User: One proline on the target draws three binder side chains toward it in the starting model, and an acidic aspartate comes just before it in sequence. I want to learn which binder residues suit this site. The target is 8-oxo-dGTP diphosphatase from Actinomycetes, and the binder is a 71-residue minibinder.

Target sequence: MRTDLPRGAVAIITNSKGELLLHLRDDIPSIAWPGHWSVLGGGCDPGEHPRRAIVRELREEAGLTITRLEELCEVFDEHGSGQLITVYAANWDGDAALLPLSEGAKLSWVAPGQLDTLTIPPFIRTAIDRYLAARP

Starting binder sequence: SIRREIRETVREIMALIREAERKGFQTVARFVEMQLRRIMRGADEEKYLPEVLKQLRKLLRYVRAFLRANQ

Predicted structure:
């Protein structure tokens, strides 16, 4: 691991129907990827392992406690946060409408067939496509 | 005032960028500078100032923690 590279973590969360948990990012100028649909996650604190960061971010952002996370890949968010992002996968079958969303405008279950109707950051779409291609 | 708090927070972040540069952490310094510039894109409109300040404080905490962990 490069000693001073900023890191982040995101989670591709699916339910038993195969839907993806996505959130609509606020459309404000000061954030990365404003107004885009993305997955939950955020930046690592200095020295924080990405697995610890994603567990923390899911709890902070959406009140989600998920500890069974599979590491999938790394992607670089060159044009947004500037972070090297570790991508995790997890399963959760709850009701997205009941989660206490603390950031973003909306949190929704999205069927894979509906992804092309949404504006998604390219690095996130790449990660989602890799995940979906790897599913049995 | 929120604008005064923003100015103070920016000043401190900039000082810490320079400290990171002096200590040889050029990648982190560049990252923090780039994030500062992005965050300040929101400062032209009054309605975004609370979010700008929130993001600046988060960035400040990040660079403080980085420098503390790398003493």
């Amino acid at each position: 691991m490069r000693t001073d590279l900023p890191r982040g973590a995101v989670a591709i969360i699916t339910n038993s129907k195969g839907e993806l948990l996505l959130h609509l990012r606020d459309d404000i100028p000061s954030i990365a990827w404003p107004g885009h649909w993305s997955v939950l996650g955020g930046g690592c604190d200095p020295g924080e392992h990405p697995r610890r960061a994603i567990v923390r971010e899911l709890r902070e952002e959406a009140g989600l406690t998920i500890t069974r996370l599979e590491e999938l890949c790394e992607v670089f968010d060159e044009h947004g946060s500037g972070q090297l992002i570790t991508v995790y996968a997890a399963n959760w079958d709850g009701d997205a409408a009941l989660l206490p969303l603390s950031e973003g405008a909306k949190l929704s279950w999205v069927a894979p067939g509906q992804l092309d109707t949404l504006t998604i950051p390219p690095f996130i779409r790449t990660a989602i496509d890799r995940y979906l291609a790897a599913r049995p | 005032s929120i604008r005064r708090e923003i100015r103070e927070t920016v000043r401190e972040i900039m000082a810490l960028i320079r400290e990171a540069e002096r200590k040889g952490f050029q990648t982190v310094a560049r990252f923090v500078e780039m994030q500062l510039r992005r965050i300040m894109r929101g400062a032209d409109e009054e309605k975004y100032l609370p979010e700008v300040l929130k993001q600046l404080r988060k960035l400040l905490r990040y660079v403080r923690a980085f420098l503390r962990a790398n003493q």

Advisor: That proline is the target's Pro46, met by the binder's Tyr62, Ala65 and Phe66 on helix 3. Elsewhere, helix 2 of the binder runs along target residues Asp4, Pro6, Pro29 to Ala32, and Ser81 to Gln83. All of this comes from a structure prediction model, outcomes included, and real binding may look different.

User: Take p.Glu51Ala/p.Ala65Lys, both on the binder's helix 3. Glu51 lies against the target's Ile28, and Ala65 against Pro46. What does this mutant do?

Advisor: It is computed to be favorable, and it becomes the incumbent. Lys65 keeps touching Pro46 and adds a salt bridge with the target's Asp45, while Ala51 hardly reaches Ile28. The pairing of opposite charges probably helps, though the two changes are not separated.

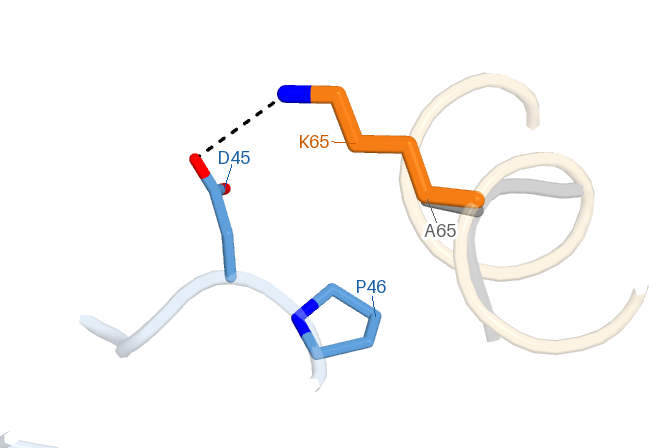
Close-up of p.Ala65Lys near the target's Asp45 and Pro46, with the old side chain in gray, the new one in orange and the target's residues in blue. These views use one predicted model apiece and draw its polar contacts as dashes; some don't hold up in repeat predictions, and the text doesn't count them.

User: Next is p.Lys23Asp/p.Phe25Leu. Lys23, on helix 1, has no steady target contact, and Phe25, in the loop before helix 2, only grazes the target's Arg2.

Advisor: This mutant comes out behind in the prediction, so the incumbent stays. Neither new residue holds a steady contact, and the unchanged Val28 loses its touch on the target's Asp4. Leu25 is smaller than phenylalanine and not aromatic, which may weaken an already slight contact, but the contacts are too sparse to say more.

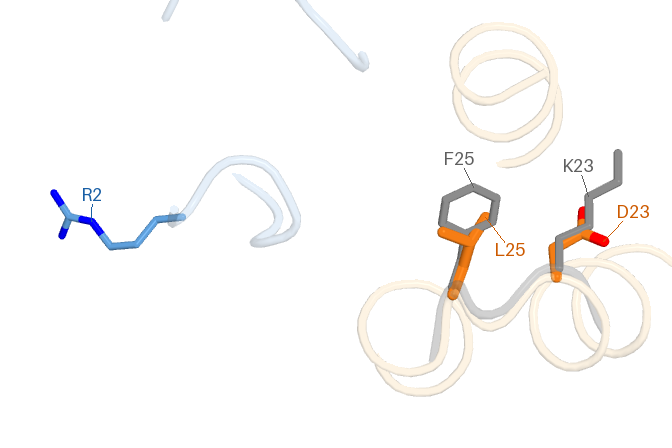
Close-up of p.Phe25Leu and p.Lys23Asp, with the target's Arg2.

User: What about p.Gly42His/p.Phe66Tyr? Gly42, on helix 2, lightly meets the target's Pro29 and Ser30; Phe66, on helix 3, rests on Asp4 and Pro46.

Advisor: A large predicted loss, and the incumbent is kept. His42 does gain a hydrogen bond to the backbone of Pro29, and the binder's Lys58 forms a salt bridge with the target's Glu103. Tyr66, however, touches Pro46 but no longer Asp4, and Arg41 leaves Pro29. Tyrosine's added polar hydroxyl may suit position 66 poorly, but His42 could share the blame.

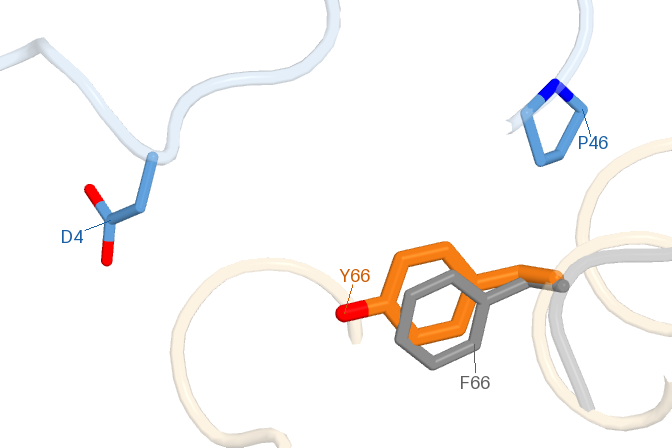
Close-up of p.Phe66Tyr, with the target's Asp4 and Pro46.

User: Consider p.Gly24Tyr/p.Thr27Phe. Gly24 is in the loop before helix 2 and touches nothing steadily; Thr27, at the start of helix 2, brushes the target's Asp4 and Pro6.

Advisor: The pair is computed to be unfavorable, and the incumbent is unchanged. Phe27 actually makes more contact than threonine did, lying against Arg2, Asp4 and Leu5 of the target, while Tyr24 finds no steady partner. The contacts do not explain the loss.

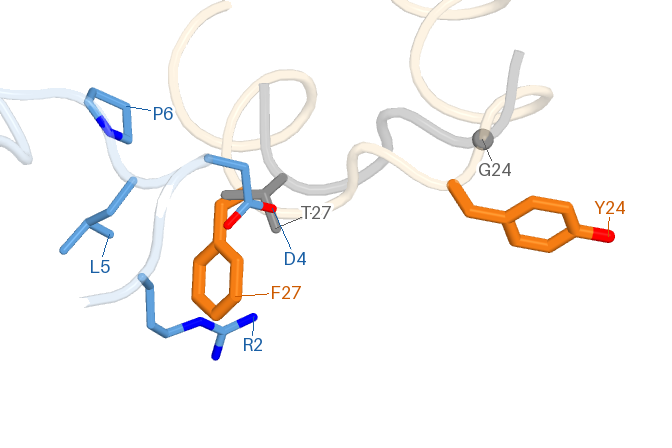
Close-up of p.Thr27Phe and p.Gly24Tyr, with the target's Arg2, Asp4, Leu5 and Pro6.

User: Now p.Arg38His/p.Phe66Tyr. On helix 2, Arg38 hydrogen-bonds to the backbone of the target's Ser30 and touches Ser30 and Ile31. Phe66 still covers Asp4 and Pro46.

Advisor: Far behind in the prediction; the incumbent holds. His38 stays on Ser30 and bonds to the backbone of Ile31 instead, whereas Tyr66 again keeps Pro46 and loses Asp4. Histidine is shorter than arginine and covers less of Ile31, a possible cost that this mutant cannot separate from the change at 66.

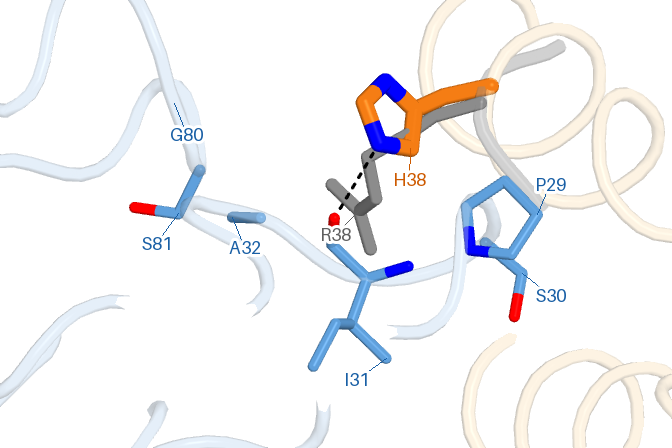
Close-up of p.Arg38His, with the target's Pro29, Ser30, Ile31, Ala32, Gly80 and Ser81.

User: And p.Lys23Tyr/p.Phe31Leu? Lys23 on helix 1 is still without a steady contact, while Phe31 on helix 2 sits against the target's Pro6 and Gln83.

Advisor: Its predicted loss is large, so nothing carries forward. Leu31 keeps Pro6 but drops Gln83, and Tyr23 gains no steady contact. The binder's Arg41 and Val28 also lose their touches on Pro29 and Asp4. Leucine, smaller and without a ring, probably fills the space by Gln83 less well.

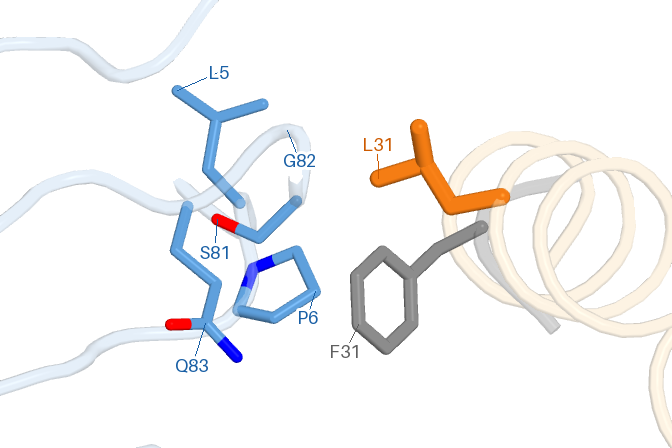
Close-up of p.Phe31Leu, with the target's Leu5, Pro6, Ser81, Gly82 and Gln83.

User: Try p.Phe31Tyr/p.Arg41Met, both on helix 2. Phe31 has the contacts just described; Arg41 touches the target's Pro29 and hydrogen-bonds to its backbone.

Advisor: The prediction puts this mutant about level with the incumbent, which therefore stays. Tyr31 remains on Pro6 and Gln83, adds Gly82, and gains a hydrogen bond to Gln83. Met41 barely reaches Pro29 and cannot replace arginine's hydrogen bond. A gain at one position may be offsetting a loss at the other.

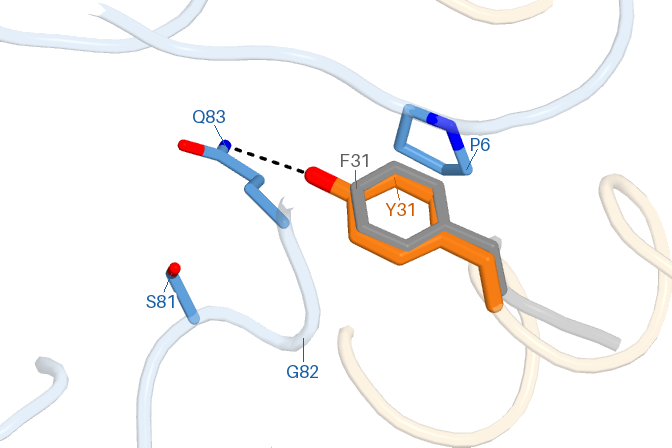
Close-up of p.Phe31Tyr, with the target's Pro6, Ser81, Gly82 and Gln83.

User: What of p.Arg41Phe/p.Gln55Lys? Arg41 makes the same Pro29 contacts, and Gln55, on helix 3, touches the target's Ser30 and hydrogen-bonds to it.

Advisor: Computed to be strongly unfavorable, it leaves the incumbent in place. Phe41 still touches Pro29 but without the hydrogen bond, and Lys55 moves from Ser30 to Ile31. A charged lysine is a plausible mismatch for nonpolar Ile31, though either change might be responsible.

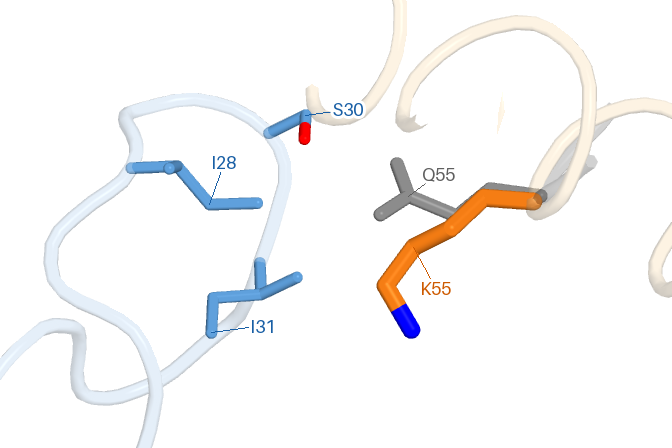
Close-up of p.Gln55Lys, with the target's Ile28, Ser30 and Ile31.

User: Then p.Arg41Ser/p.Phe66Leu, where Arg41 holds Pro29 from helix 2 and Phe66 holds Asp4 and Pro46 from helix 3.

Advisor: This one falls well behind in the prediction, and the incumbent remains. Ser41 scarcely meets Pro29, and Leu66 keeps Pro46 but not Asp4. Lys58 again pairs with the target's Glu103, which does not rescue the mutant. Leucine is smaller than phenylalanine and lacks its ring, so it likely covers less here; the short Ser41 may matter too.

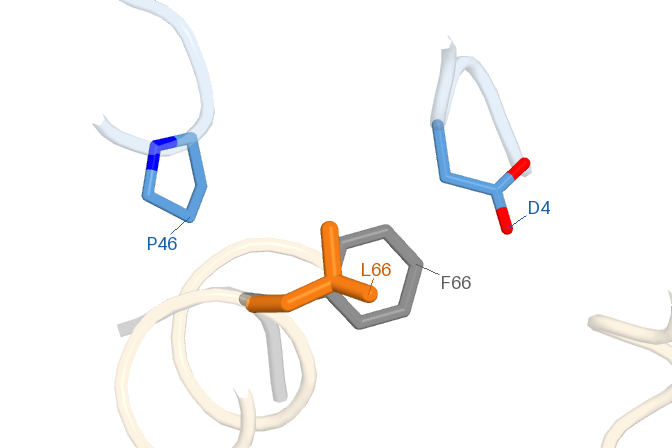
Close-up of p.Phe66Leu, with the target's Asp4 and Pro46.

User: How about p.Phe31Leu/p.Lys58Phe? Phe31 sits on Pro6 and Gln83, and Lys58, on helix 3, only grazes the target's Glu57.

Advisor: There is a large predicted loss, and the incumbent stands. Leu31 once more retains Pro6 and gives up Gln83, while Phe58 has no steady target contact. The smaller, ringless side chain at 31 is again a likely contributor, but its partner changed as well.

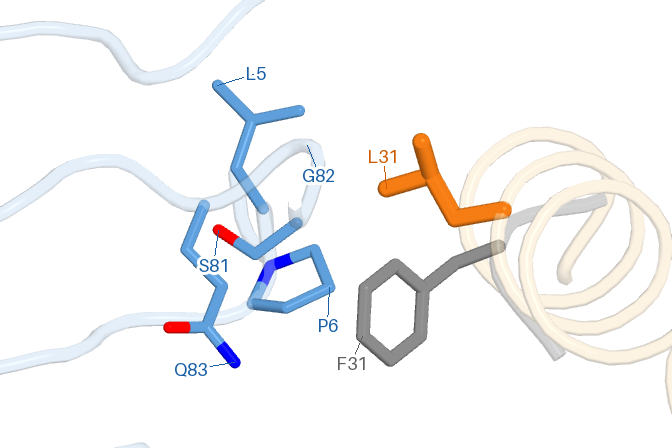
Close-up of p.Phe31Leu, with the target's Leu5, Pro6, Ser81, Gly82 and Gln83.

User: Next, p.Val28Gly/p.Phe31Met, both on helix 2. Val28 touches the target's Asp4; Phe31 touches Pro6 and Gln83.

Advisor: The mutant comes out behind, by less than the two carrying Leu31, and is not adopted. Met31 reaches Leu5, Pro6 and Gly82 but not Gln83. Gly28 has no side chain to offer, though its backbone hydrogen-bonds to Asp4. Losing the aromatic ring at 31 may hurt, with the glycine an equally open suspect.

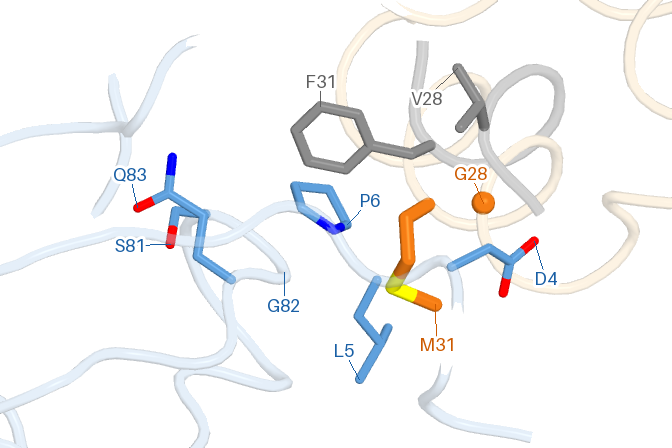
Close-up of p.Phe31Met and p.Val28Gly, with the target's Asp4, Leu5, Pro6, Ser81, Gly82 and Gln83.

User: Consider p.Thr27Ile/p.Arg38Met on helix 2. Thr27 brushes Asp4 and Pro6; Arg38 bonds to the backbone of Ser30 and touches Ser30 and Ile31.

Advisor: A predicted gain, and this mutant is the new incumbent, with Ala51 and Lys65 retained. Met38 gives up the hydrogen bond and lies against Ile31 and Ala32. Ile27 makes only light contacts, and Arg41 adds a bond to the backbone of Ile31. Nonpolar methionine probably suits nonpolar Ile31 and Ala32, although the share due to Ile27 is unknown.

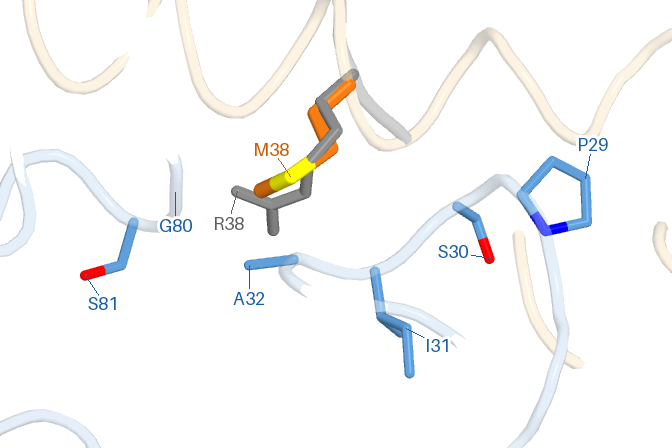
Close-up of p.Arg38Met, with the target's Pro29, Ser30, Ile31, Ala32, Gly80 and Ser81.

User: On that background, what does p.Val28Thr/p.Gln71Ala do? Val28 touches Asp4, and Gln71, at the binder's far end, touches nothing steadily.

Advisor: Practically no difference is predicted, so the incumbent stays. Thr28 meets Asp4 more lightly, and Ala71 remains without a steady contact. Threonine is close to valine in size, which may be why the swap is tolerated.

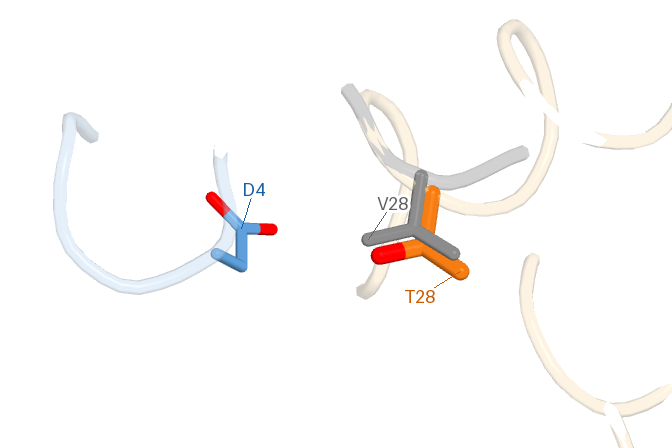
Close-up of p.Val28Thr, with the target's Asp4.

User: And p.Met38Tyr/p.Phe66Leu? Met38 now covers Ile31 and Ala32; Phe66 covers Asp4 and Pro46.

Advisor: Computed to be far less favorable, it is set aside. Tyr38 turns to the target's Gly80, with hydrogen bonds to the backbone of His79 and Gly80, and leaves Ile31 and Ala32. Leu66 loses Asp4 again. The new polar bonds apparently do not repay the lost nonpolar contact, but both positions changed.

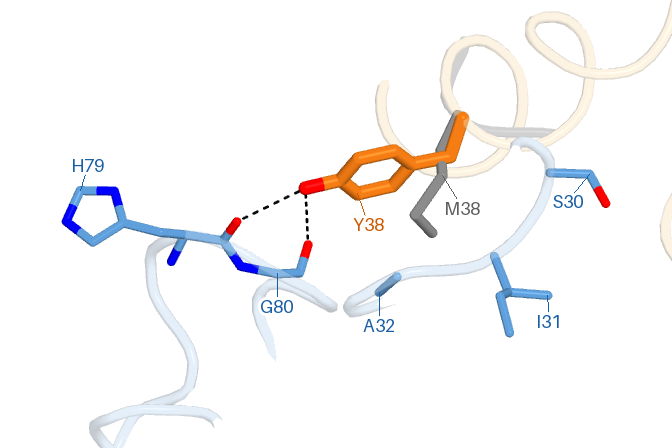
Close-up of p.Met38Tyr, with the target's Ser30, Ile31, Ala32, His79 and Gly80.

User: What about p.Tyr62Ala/p.Lys65Arg on helix 3? Tyr62 lies on Pro46, and Lys65 touches Pro46 and pairs with Asp45.

Advisor: The mutant lands far behind in the prediction, and the incumbent is kept. The model no longer places the binder with confidence, so new contacts cannot be read. Arginine keeps the positive charge, while alanine removes a large aromatic side chain from Pro46; that loss is a reasonable suspect, not an isolated cause.

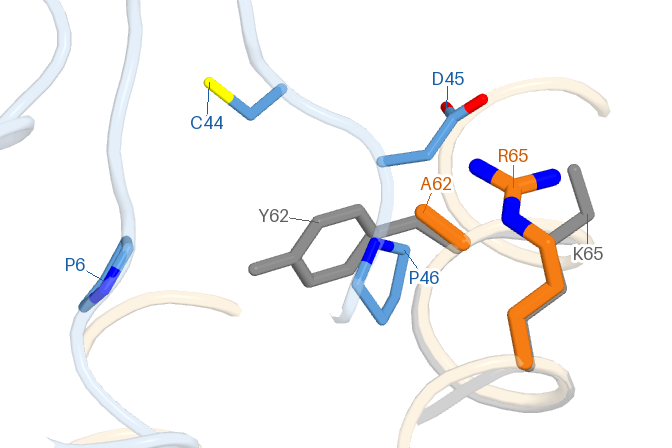
Close-up of p.Lys65Arg and p.Tyr62Ala laid onto the earlier design's pose, with the target's Pro6, Cys44, Asp45 and Pro46.

User: Now p.Phe31Met/p.Tyr62Glu: Phe31 rests on Pro6 and Gln83, Tyr62 on Pro46.

Advisor: Again a large predicted loss, with no change of incumbent. The binding pose is too uncertain to assign contacts to Met31 or Glu62. Glutamate brings a negative charge toward Pro46, the neighbor of acidic Asp45, so repulsion is possible, but Met31 may contribute.

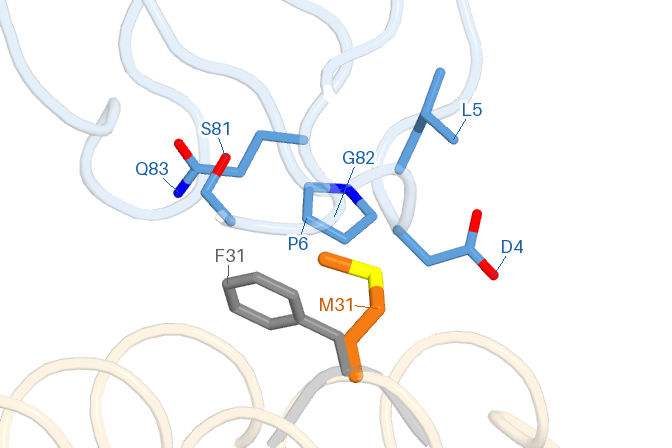
Close-up of p.Phe31Met laid onto the earlier design's pose, with the target's Asp4, Leu5, Pro6, Ser81, Gly82 and Gln83.

User: Take p.Gln55Leu/p.Lys58Arg on helix 3. Gln55 touches Ser30 and hydrogen-bonds to both its side chain and its backbone; Lys58 has no steady contact.

Advisor: This mutant comes out ahead in the prediction and replaces the incumbent. Leu55 loses glutamine's hydrogen bonds but touches both Ser30 and Ile31, while Arg58 stays without a steady contact. The backbones of the binder's Ile39 and Gly42 now hydrogen-bond to Ser30. Leucine's nonpolar side chain likely suits Ile31, though the effect of Arg58 is not isolated.

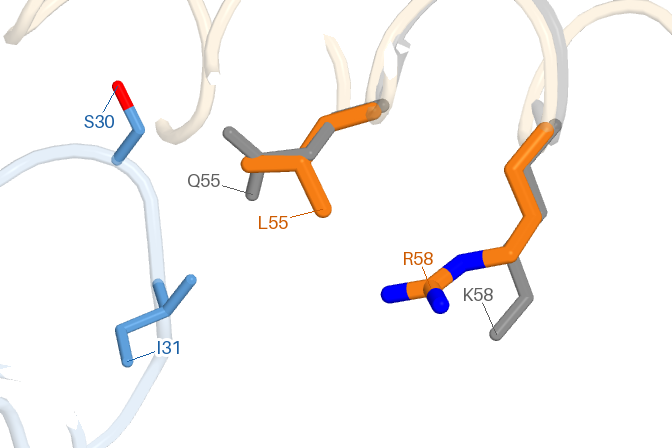
Close-up of p.Gln55Leu and p.Lys58Arg, with the target's Ser30 and Ile31.

User: Which design is the overall best, and what does it teach about this target?

Advisor: The best is this latest incumbent, predicted to be far ahead of the start. It carries p.Thr27Ile/p.Arg38Met/p.Glu51Ala/p.Gln55Leu/p.Lys58Arg/p.Ala65Lys.

Final binder sequence: SIRREIRETVREIMALIREAERKGFQIVARFVEMQLRMIMRGADEEKYLPAVLKLLRRLLRYVRKFLRANQ

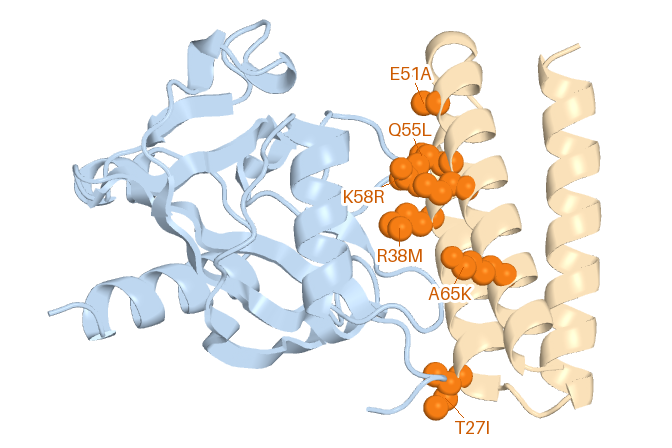
The whole final complex, with the target in pale blue, the binder in pale orange and the side chains that differ from the start as orange spheres.

User: So what does this target want from a binder?

Advisor: Around the target's Asp45 and Pro46, the predictions favor large aromatics at binder positions 62 and 66, with a lysine at 65 to pair with Asp45. At 66, phenylalanine looks best: every mutant with tyrosine or leucine there falls far behind and loses the Asp4 contact. At 62, alanine and glutamate both accompany large losses.

Near Pro6 and Gln83, position 31 favors an aromatic. Tyrosine is about level with phenylalanine, while leucine and methionine appear only in losing mutants. Along Ile31 and Ala32, nonpolar side chains are favored: methionine at 38 and leucine at 55. The predictions advise against histidine or tyrosine at 38 and lysine at 55, though each was tried only alongside another change.

Arg41 is worth keeping for its bonds to the target's backbone, although methionine there appears in a mutant that breaks even. Position 28 accepts valine or threonine, with glycine doubtful. Gln35, bonded to the backbone of Ser81, and Tyr48, against Ile28 and Pro29, also belong to the final interface but are never varied.

Extra contacts alone are a poor guide, as Phe27 and the Glu103 salt bridge show. And because every mutant combines two changes, each of these preferences is a lead to test singly, not a settled rule.